User: The target is a carboxypeptidase regulatory-like domain-containing protein from Variovorax.

Target sequence: MSDKFDARAPWDASFAARLPGKLLLVGLTYLDADGKLIDKQQIFGRIMSATPRDGISLRLEGRRTGERYSLPPDTRAFRKVRPGQYRLHATGEVVVDPDYTVTFTIQKQARRPPATIH

Starting nanobody, numbered sequentially along the chain: EVQLVESGGGLVQPGGSLRLSCTASGMIGWNNKMGWYRQAPGNQRELAATISNFGDTKYADSVKGRFTISRDKNTVYLQMNSLKPEDTAVYYCHLRIGILGLDDDNYWGQGTQVTVSS

Predicted complex (target, then binder):
């Protein structure tokens, strides 16, 4: 029971209202439907909007400049970080003075049932 | 598992209008595209319109200016105006669930018939 000692609501609206414009460093862990690791990725970018309906929308920077990506609407995982240079292990990119870090685990949905047998 | 439920097809005279809708049930994540493909008898299935979770739209040249795609959360709508006999087809709702930099999952509805005839 992951939140037995954590009664915080997933969405802190006051905190979220201050997120647009902030630089975010994101760790993503992708699992298949069985919970097996598919990939780990690091991305970063500016938060463009943060709402409970649409989640936390980013405009990506670095190698993915111009792409957009949405995160789940969960502010509990945000951690403020000290100013500095943060090196992304997967790409070698250096992120200067991110405002926050966050990590998410994304699990794929199960595939469609097998085809019908004749 | 994700399922797509379509509605709104039918028979209409040339110059008329129809509105299609499609609702995705289940967890579709925060990065996806929904839209409509169509297939006339004897032809390959072709894109009509798509819309991302960010609201970015794309239309086939043959429908631009006549069709408008819109979206509210897990429901996508296709407003079809100034319909022509050439628009006669089975229209399939399509959902693409994106995983950044990895293979995507694609889901299809069962299709709804649109017939434009005098």
């Amino acid at each position: 029971m992951s939140d037995k000692f954590d009664a915080r609501a997933p969405w802190d609206a006051s905190f979220a209202a201050r997120l647009p414009g902030k630089l975010l460093l994101v760790g993503l862990t992708y699992l298949d439907a069985d919970g097996k690791l598919i990939d780990k990725q690091q991305i970063f970018g500016r938060i463009m909007s943060a709402t409970p309906r649409d989640g936390i929308s980013l405009r990506l920077e670095g190698r993915r400049t111009g792409e957009r990506y949405s995160l789940p609407p969960d502010t509990r995982a945000f951690r403020k970080v000290r100013p500095g240079q943060y090196r992304l292990h997967a790409t070698g990119e250096v992120v200067v003075d991110p405002d926050y870090t966050v990590t998410f685990t994304i699990q794929k949905q199960a595939r469609r049932p097998p085809a019908t047998i004749h | 598992e994700v399922q797509l439920v379509e509605s709104g097809g039918g028979l209409v005279q040339p110059g008329g209008s129809l509105r299609l809708s499609c609702t995705a049930s289940g967890m579709i994540g925060w990065n996806n595209k929904m839209g409509w493909y169509r297939q006339a008898p004897g032809n390959q299935r072709e894109l009509a319109a798509t819309i991302s979770n960010f609201g970015d739209t794309k239309y086939a040249d043959s429908v631009k200016g006549r069709f408008t795609i819109s979206r509210d959360k897990n429901t996508v709508y296709l407003q079809m105006n100034s319909l022509k006999p050439e628009d006669t087809a089975v229209y399939y709702c399509h959902l693409r669930i994106g995983i950044l930099g990895l293979d995507d999952d694609n889901y299809w509805g069962q299709g709804t018939q649109v017939t434009v005839s005098s």

All structures and binding effects here are computed predictions, with no experimental test behind them.

What does the binder mutation F54K do?

Advisor: Predicted affinity falls sharply. F54, in the binder's CDR2, rests against target R68, Y69 and S70, and with lysine there the model finds no reliable complex. Trading an aromatic ring for a positive charge beside an arginine plausibly costs packing and adds repulsion. The starting design remains the incumbent, the best so far.

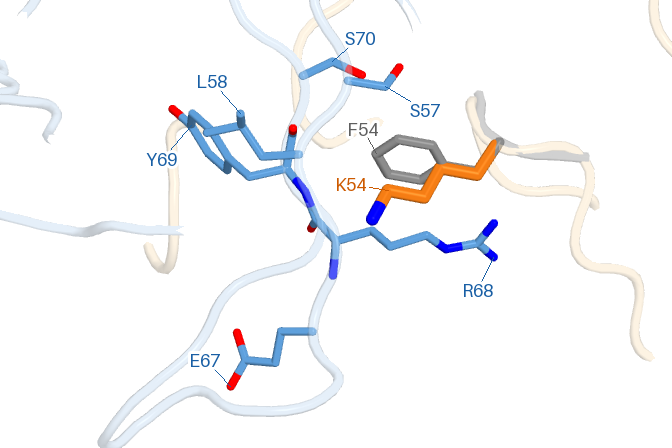
F54K is overlaid on the earlier pose near target R68, Y69 and S70, with the old side chain gray, the new one orange and target residues blue. These views use one predicted model apiece and draw its polar contacts as dashes; a bond that most other predictions lack is treated as absent in the text.

User: What about N31V, in CDR1?

Advisor: This candidate is far less likely to bind, by the model. Binder N31 lies against target Y69 and S70 and hydrogen bonds to the S70 backbone. Valine's side chain cannot make that bond, which may be why no convincing pose emerges.

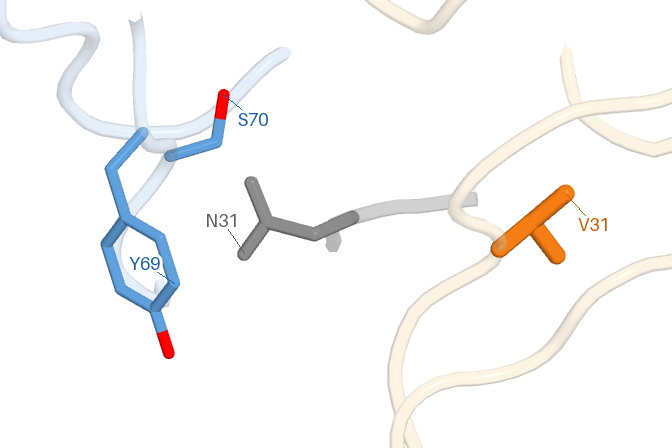
N31V is laid onto the earlier pose beside target Y69 and S70.

User: How does G98D, in CDR3, fare?

Advisor: It is expected to enhance affinity, and the candidate becomes the incumbent. Neither glycine nor aspartate holds a steady contact with the target here, so contacts do not explain the gain. Replacing a flexible glycine might restrain the loop.

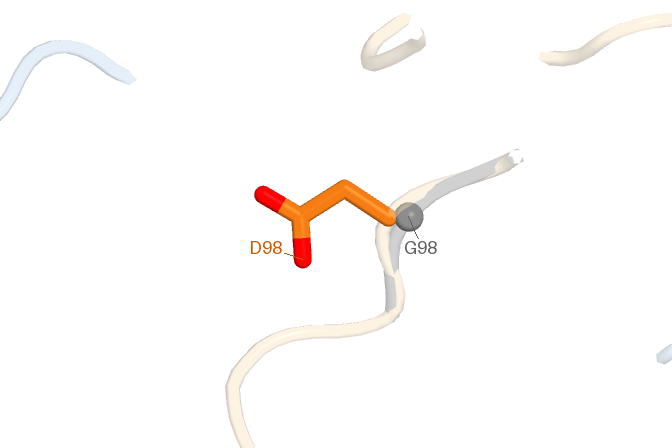
G98D is shown with no target residue close enough to draw.

User: With D98 in place, what does F54N do?

Advisor: It is predicted to be very harmful. The ring's packing against target R68, Y69 and S70 gives way to an uncertain pose. Asparagine is neutral, so charge repulsion alone seems unable to explain this position's sensitivity.

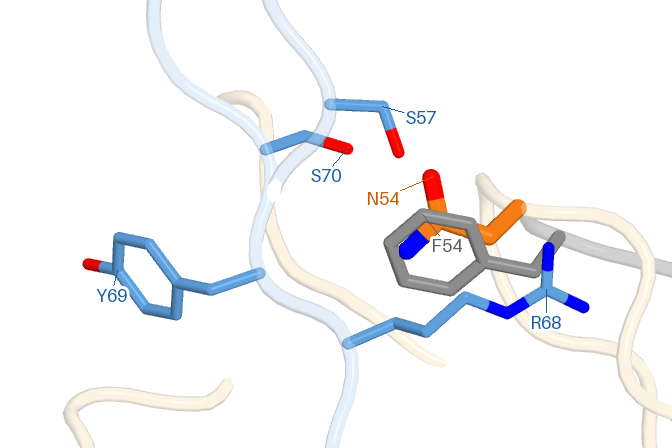
F54N appears with target S57, R68, Y69 and S70.

User: And N31V, F54V and L100V together?

Advisor: Predicted affinity drops steeply, and the binder cannot be placed reliably. Besides altering both residues on target Y69 and S70, this candidate shortens CDR3's L100, which touches target I43, R64 and Y69 and bonds to Q41 through its backbone. N31V is already damaging alone, so the other mutations cannot be judged separately.

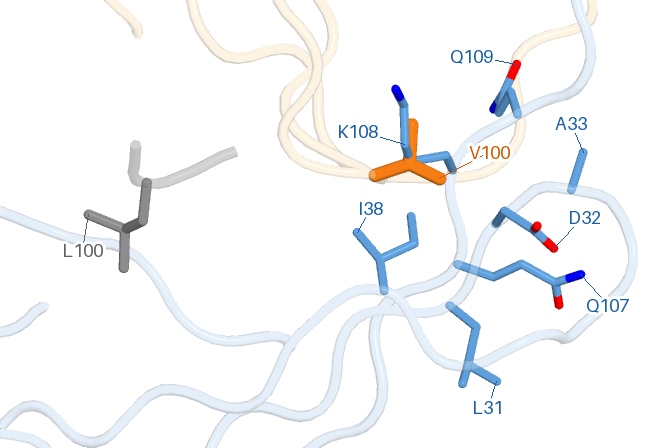
L100V is overlaid on the earlier pose, with target residues including I38, K108 and Q109.

User: What happens with I99Y?

Advisor: Predicted affinity rises, and Y99 joins D98 in the incumbent. Isoleucine at this CDR3 position contacts target Y30 and K108. Tyrosine keeps both, reaches target I106 and adds a backbone hydrogen bond to Y30. The larger ring probably covers this partly nonpolar surface more fully.

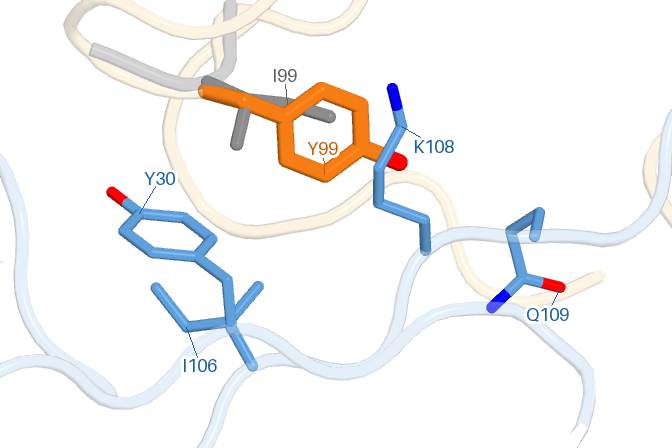
I99Y is shown among target Y30, I106, K108 and Q109.

User: How does F54I compare?

Advisor: It is expected to reduce affinity greatly. Isoleucine touches target D54 instead of R68, Y69 and S70. Binder W30 gains contacts with target S70 and L71, while binder K73 loses a hydrogen bond to the backbone of target R53. Hydrophobicity alone appears insufficient at position 54, where phenylalanine's flat shape may matter.

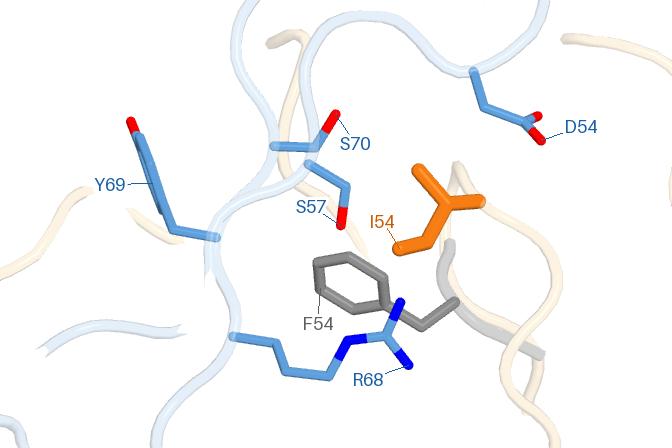
F54I is drawn with target D54, R68, Y69 and S70.

User: What about M27L, N31S and G101V?

Advisor: Together they are predicted to be helpful, and all are carried into the incumbent. In CDR1, L27 settles against target Q109, which methionine only grazes, and S31 preserves the hydrogen bond to the target S70 backbone. In CDR3, V101 meets target Y30, Q41 and R63, where glycine has no lasting contact.

Binder D98 also gains a salt bridge to target R64 and a backbone bond to Y69, although other CDR3 contacts with target D39, Q41 and K108 disappear. No single mutation can take the credit.

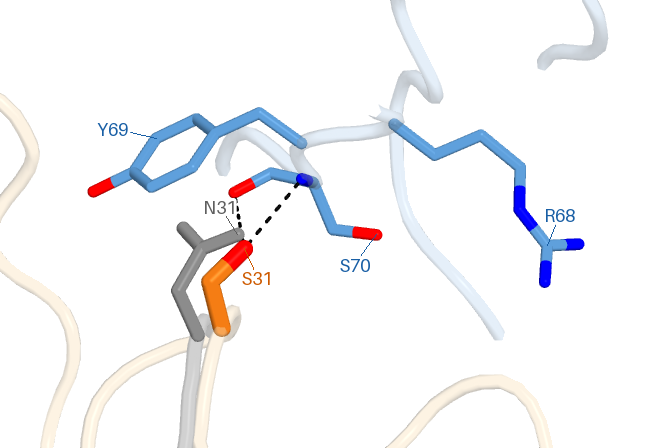
N31S sits beside target R68, Y69 and S70.

User: What do F54L, D98Y and D105L do?

Advisor: The model makes binding much less likely and offers no dependable pose. The candidate removes the F54 ring along with the charges that pair binder D98 with target R64 and binder D105 with target K108. Any of these losses could contribute.

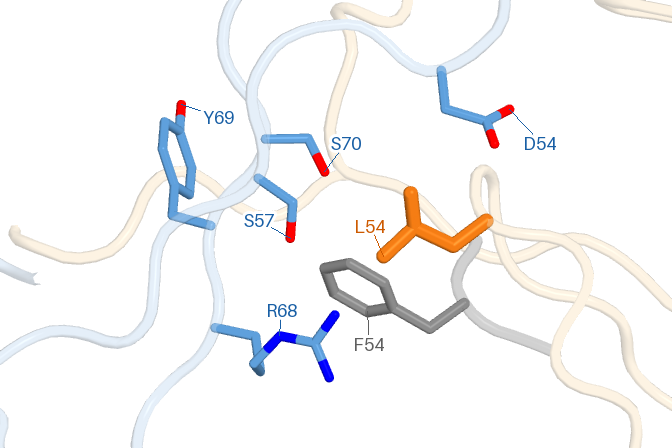
F54L is shown with target D54, S57, R68, Y69 and S70.

User: And L100I, V101G and L102I, all in CDR3?

Advisor: This combination is expected to enhance affinity and becomes the incumbent. Binder I100 keeps target I43, R64 and Y69, exchanges L60 and R63 for L28 and Q41, and makes a backbone hydrogen bond to target Y30 as binder Y99 loses its own. Binder I102 stays on target Y30 and moves from I38 to D39, while binder D103 regains a backbone bond to target K108.

The restored G101 gives up valine's packing, so the gain may come from how the whole loop fits against the target's strands.

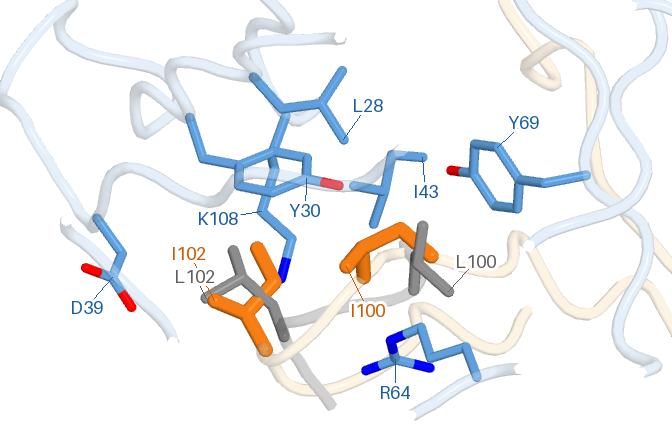
L100I and L102I appear with target L28, Y30, D39, I43, R64 and Y69.

User: How about W30R, I102P and Y107R?

Advisor: Predicted affinity falls a long way, with no trustworthy complex. In CDR1, W30 spreads across target R53 to G55 and S70 to P73, a surface arginine may cover poorly. Proline could also distort CDR3 where it meets target Y30 and D39. Binder Y107 only brushes target Q109 and R111, but the effects cannot be separated.

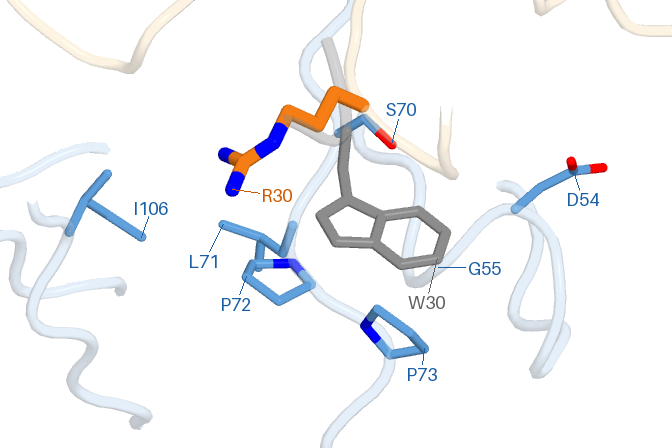
W30R is drawn near target D54, G55 and S70 to P73.

User: What comes of W30F, D98L and G101L?

Advisor: They are predicted to be strongly harmful. Binder F30 loses tryptophan's contacts with target R53, G55 and L71. Binder L98 keeps the backbone bond to target Y69 and L101 leans on target Q41, but binder F54 leaves target S70 and binder I102 leaves target D39. The smaller ring is one plausible cause.

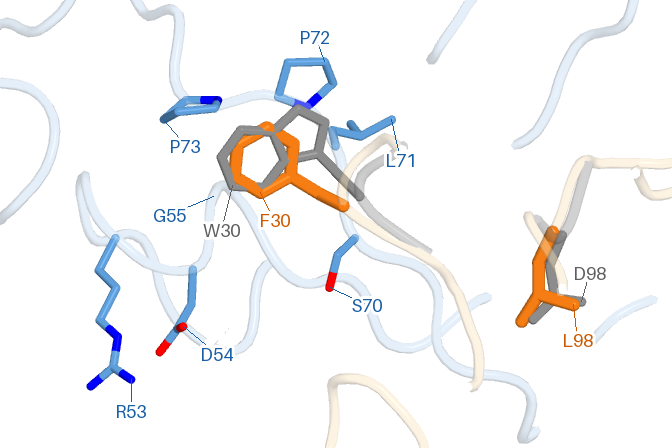
W30F and D98L are shown with target R53 to G55 and S70 to P73.

User: What about I100T, G101N and D103Y?

Advisor: A large fall in affinity is predicted. Binder T100 touches target Y30 and Q41 but lacks isoleucine's reach to L28, I43, R64 and Y69. Binder N101 hardly engages, and Y103 trades the backbone bond to target K108 for packing on I38 and D39. Binder S31 also loses its hydrogen bond. Thinner nonpolar packing at position 100 may be part of the cost.

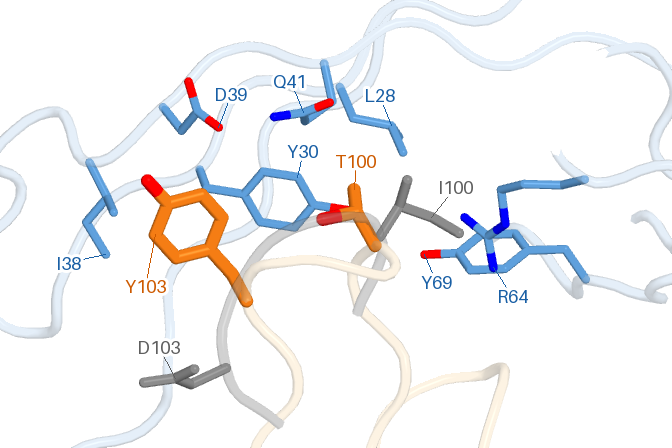
I100T and D103Y appear among target L28, Y30, I38, D39 and Q41.

User: And L27F, Y99R and D103N?

Advisor: By the model, this candidate is much less likely to bind. Binder F27 loses target Q109, and R99 keeps target Y30 but lets go of I106 and K108, perhaps because arginine suits a neighboring lysine poorly. Binder N103 adds contacts with target Y30 and D39, yet the pose shifts, bringing binder D98 near the like-charged target E67 and breaking the salt bridge from framework D72 to target R53.

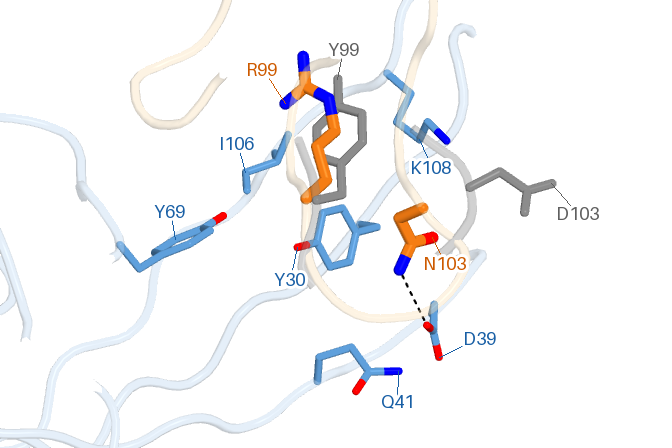
Y99R and D103N are drawn with target Y30, D39, I106 and K108.

User: How do F54A, D98W and Y107F fare?

Advisor: They are expected to reduce affinity substantially. Binder A54 has no stable contact where phenylalanine spans target R68 to S70. Binder W98 lies against target Y69 without the earlier backbone bond, and F107 remains peripheral. Losing the ring fits the other results at position 54, though it is not isolated here.

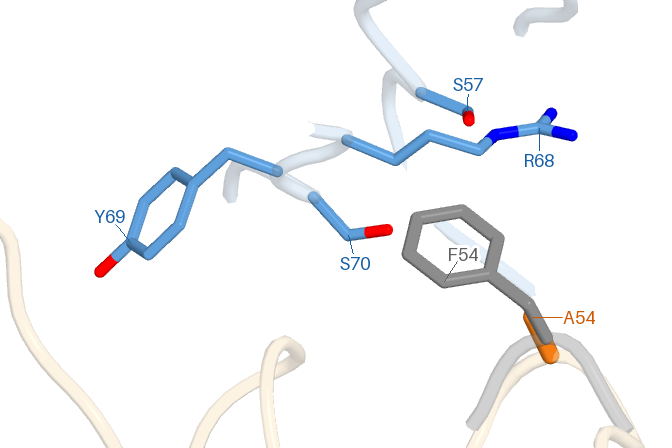
F54A is shown beside target S57, R68, Y69 and S70.

User: What about F54L, I100N and Y107A?

Advisor: Predicted affinity falls markedly. Binder L54 touches target S57 and R68 but misses Y69 and S70. Binder N100 hydrogen bonds to target R63 and R64 while giving up L28 and I43, and A107 loses an already faint contact. The new polar bonds apparently cannot replace the lost packing.

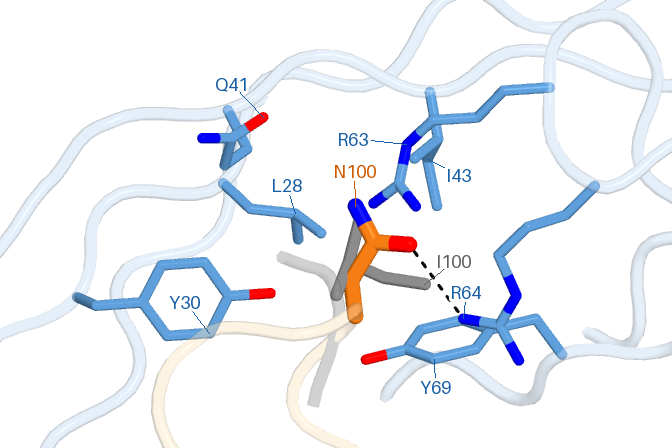
I100N appears with target L28, I43, R63, R64 and Y69.

User: What do S31N, Y99P and I102L do?

Advisor: The set is predicted to be very harmful. Binder P99 loses tyrosine's hold on target Y30, I106 and K108, and its neighbors D98 and I100 lose their backbone bonds. Binder N31 still bonds to target S70, and L102 touches target I38 and D39. Both occur in earlier incumbents, making proline the likeliest, though unproven, cause.

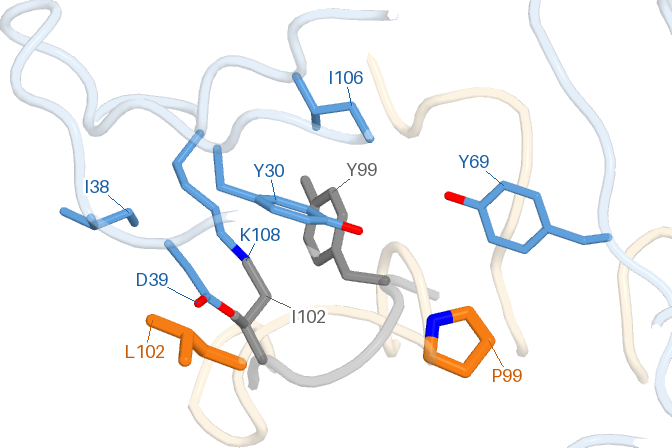
I102L and Y99P are drawn with target Y30, I38, D39, I106 and K108.

User: And S31H, F54W and D105Y?

Advisor: Binding becomes far less likely in the model, which settles on no credible pose. Larger side chains at binder positions 31 and 54 may crowd target Y69 and S70, and tyrosine cannot reproduce the salt bridge from binder D105 to target K108.

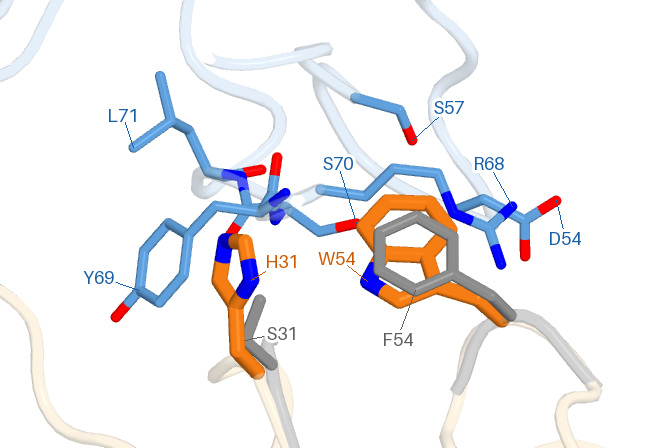
F54W and S31H are overlaid on the earlier pose near target R68, Y69, S70 and L71.

User: What does S31V do alone?

Advisor: It is expected to reduce affinity sharply. Valine lies against target Y69 and S70 but loses the hydrogen bond to the S70 backbone. The pose shifts, and binder D72 parts from target R53. Together with N31V, this suggests that position 31 needs a hydrogen-bonding side chain.

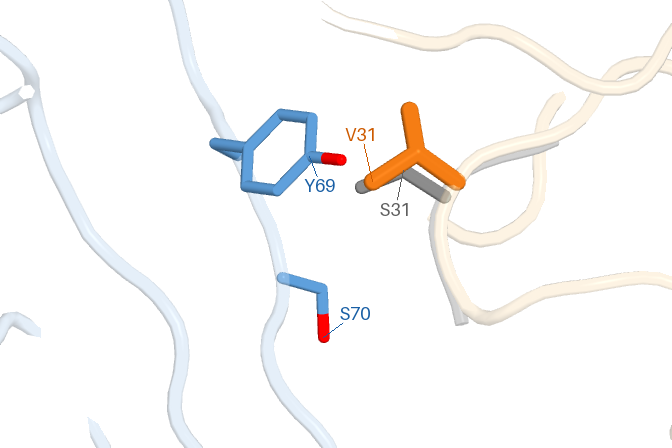
S31V is shown beside target Y69 and S70.

User: Which design comes out best, and what does this target want from a binder?

Advisor: The incumbent carrying M27L, N31S, G98D, I99Y, L100I and L102I is best, with a confidently modeled interface and far higher predicted affinity than the start.

Its sequence is: EVQLVESGGGLVQPGGSLRLSCTASGLIGWSNKMGWYRQAPGNQRELAATISNFGDTKYADSVKGRFTISRDKNTVYLQMNSLKPEDTAVYYCHLRIDYIGIDDDNYWGQGTQVTVSS

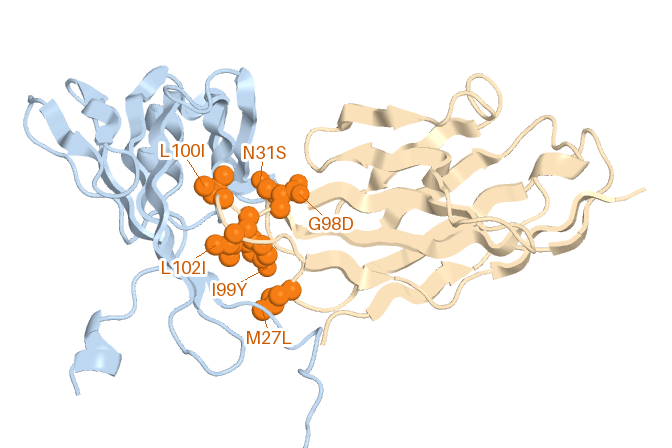
The whole final complex shows the target in pale blue and the binder in pale orange, with side chains that differ from the start as orange spheres.

The predictions favor a close fit around target R68 to P73. Binder position 54 prefers phenylalanine, with lysine, asparagine and isoleucine each costly alone. Position 31 suits serine or asparagine, which can bond to the target S70 backbone. Binder W30 supplies broad coverage, although it is never mutated in isolation.

In CDR3, they favor tyrosine at 99 against target Y30, I106 and K108, and aspartate over glycine at 98. Isoleucines at 100 and 102 around G101 are favored as a group, offering nonpolar surface to target L28, Y30 and I43. The best model also retains salt bridges from binder D56, D72 and D105 to target R68, R53 and K108, respectively, though their separate value is untested.

The predictions argue most clearly against replacing binder F54 or putting valine at 31. On the weaker evidence of combined mutations, they also discourage replacing W30, placing proline or arginine at 99, making position 100 polar, or removing the charge at 105.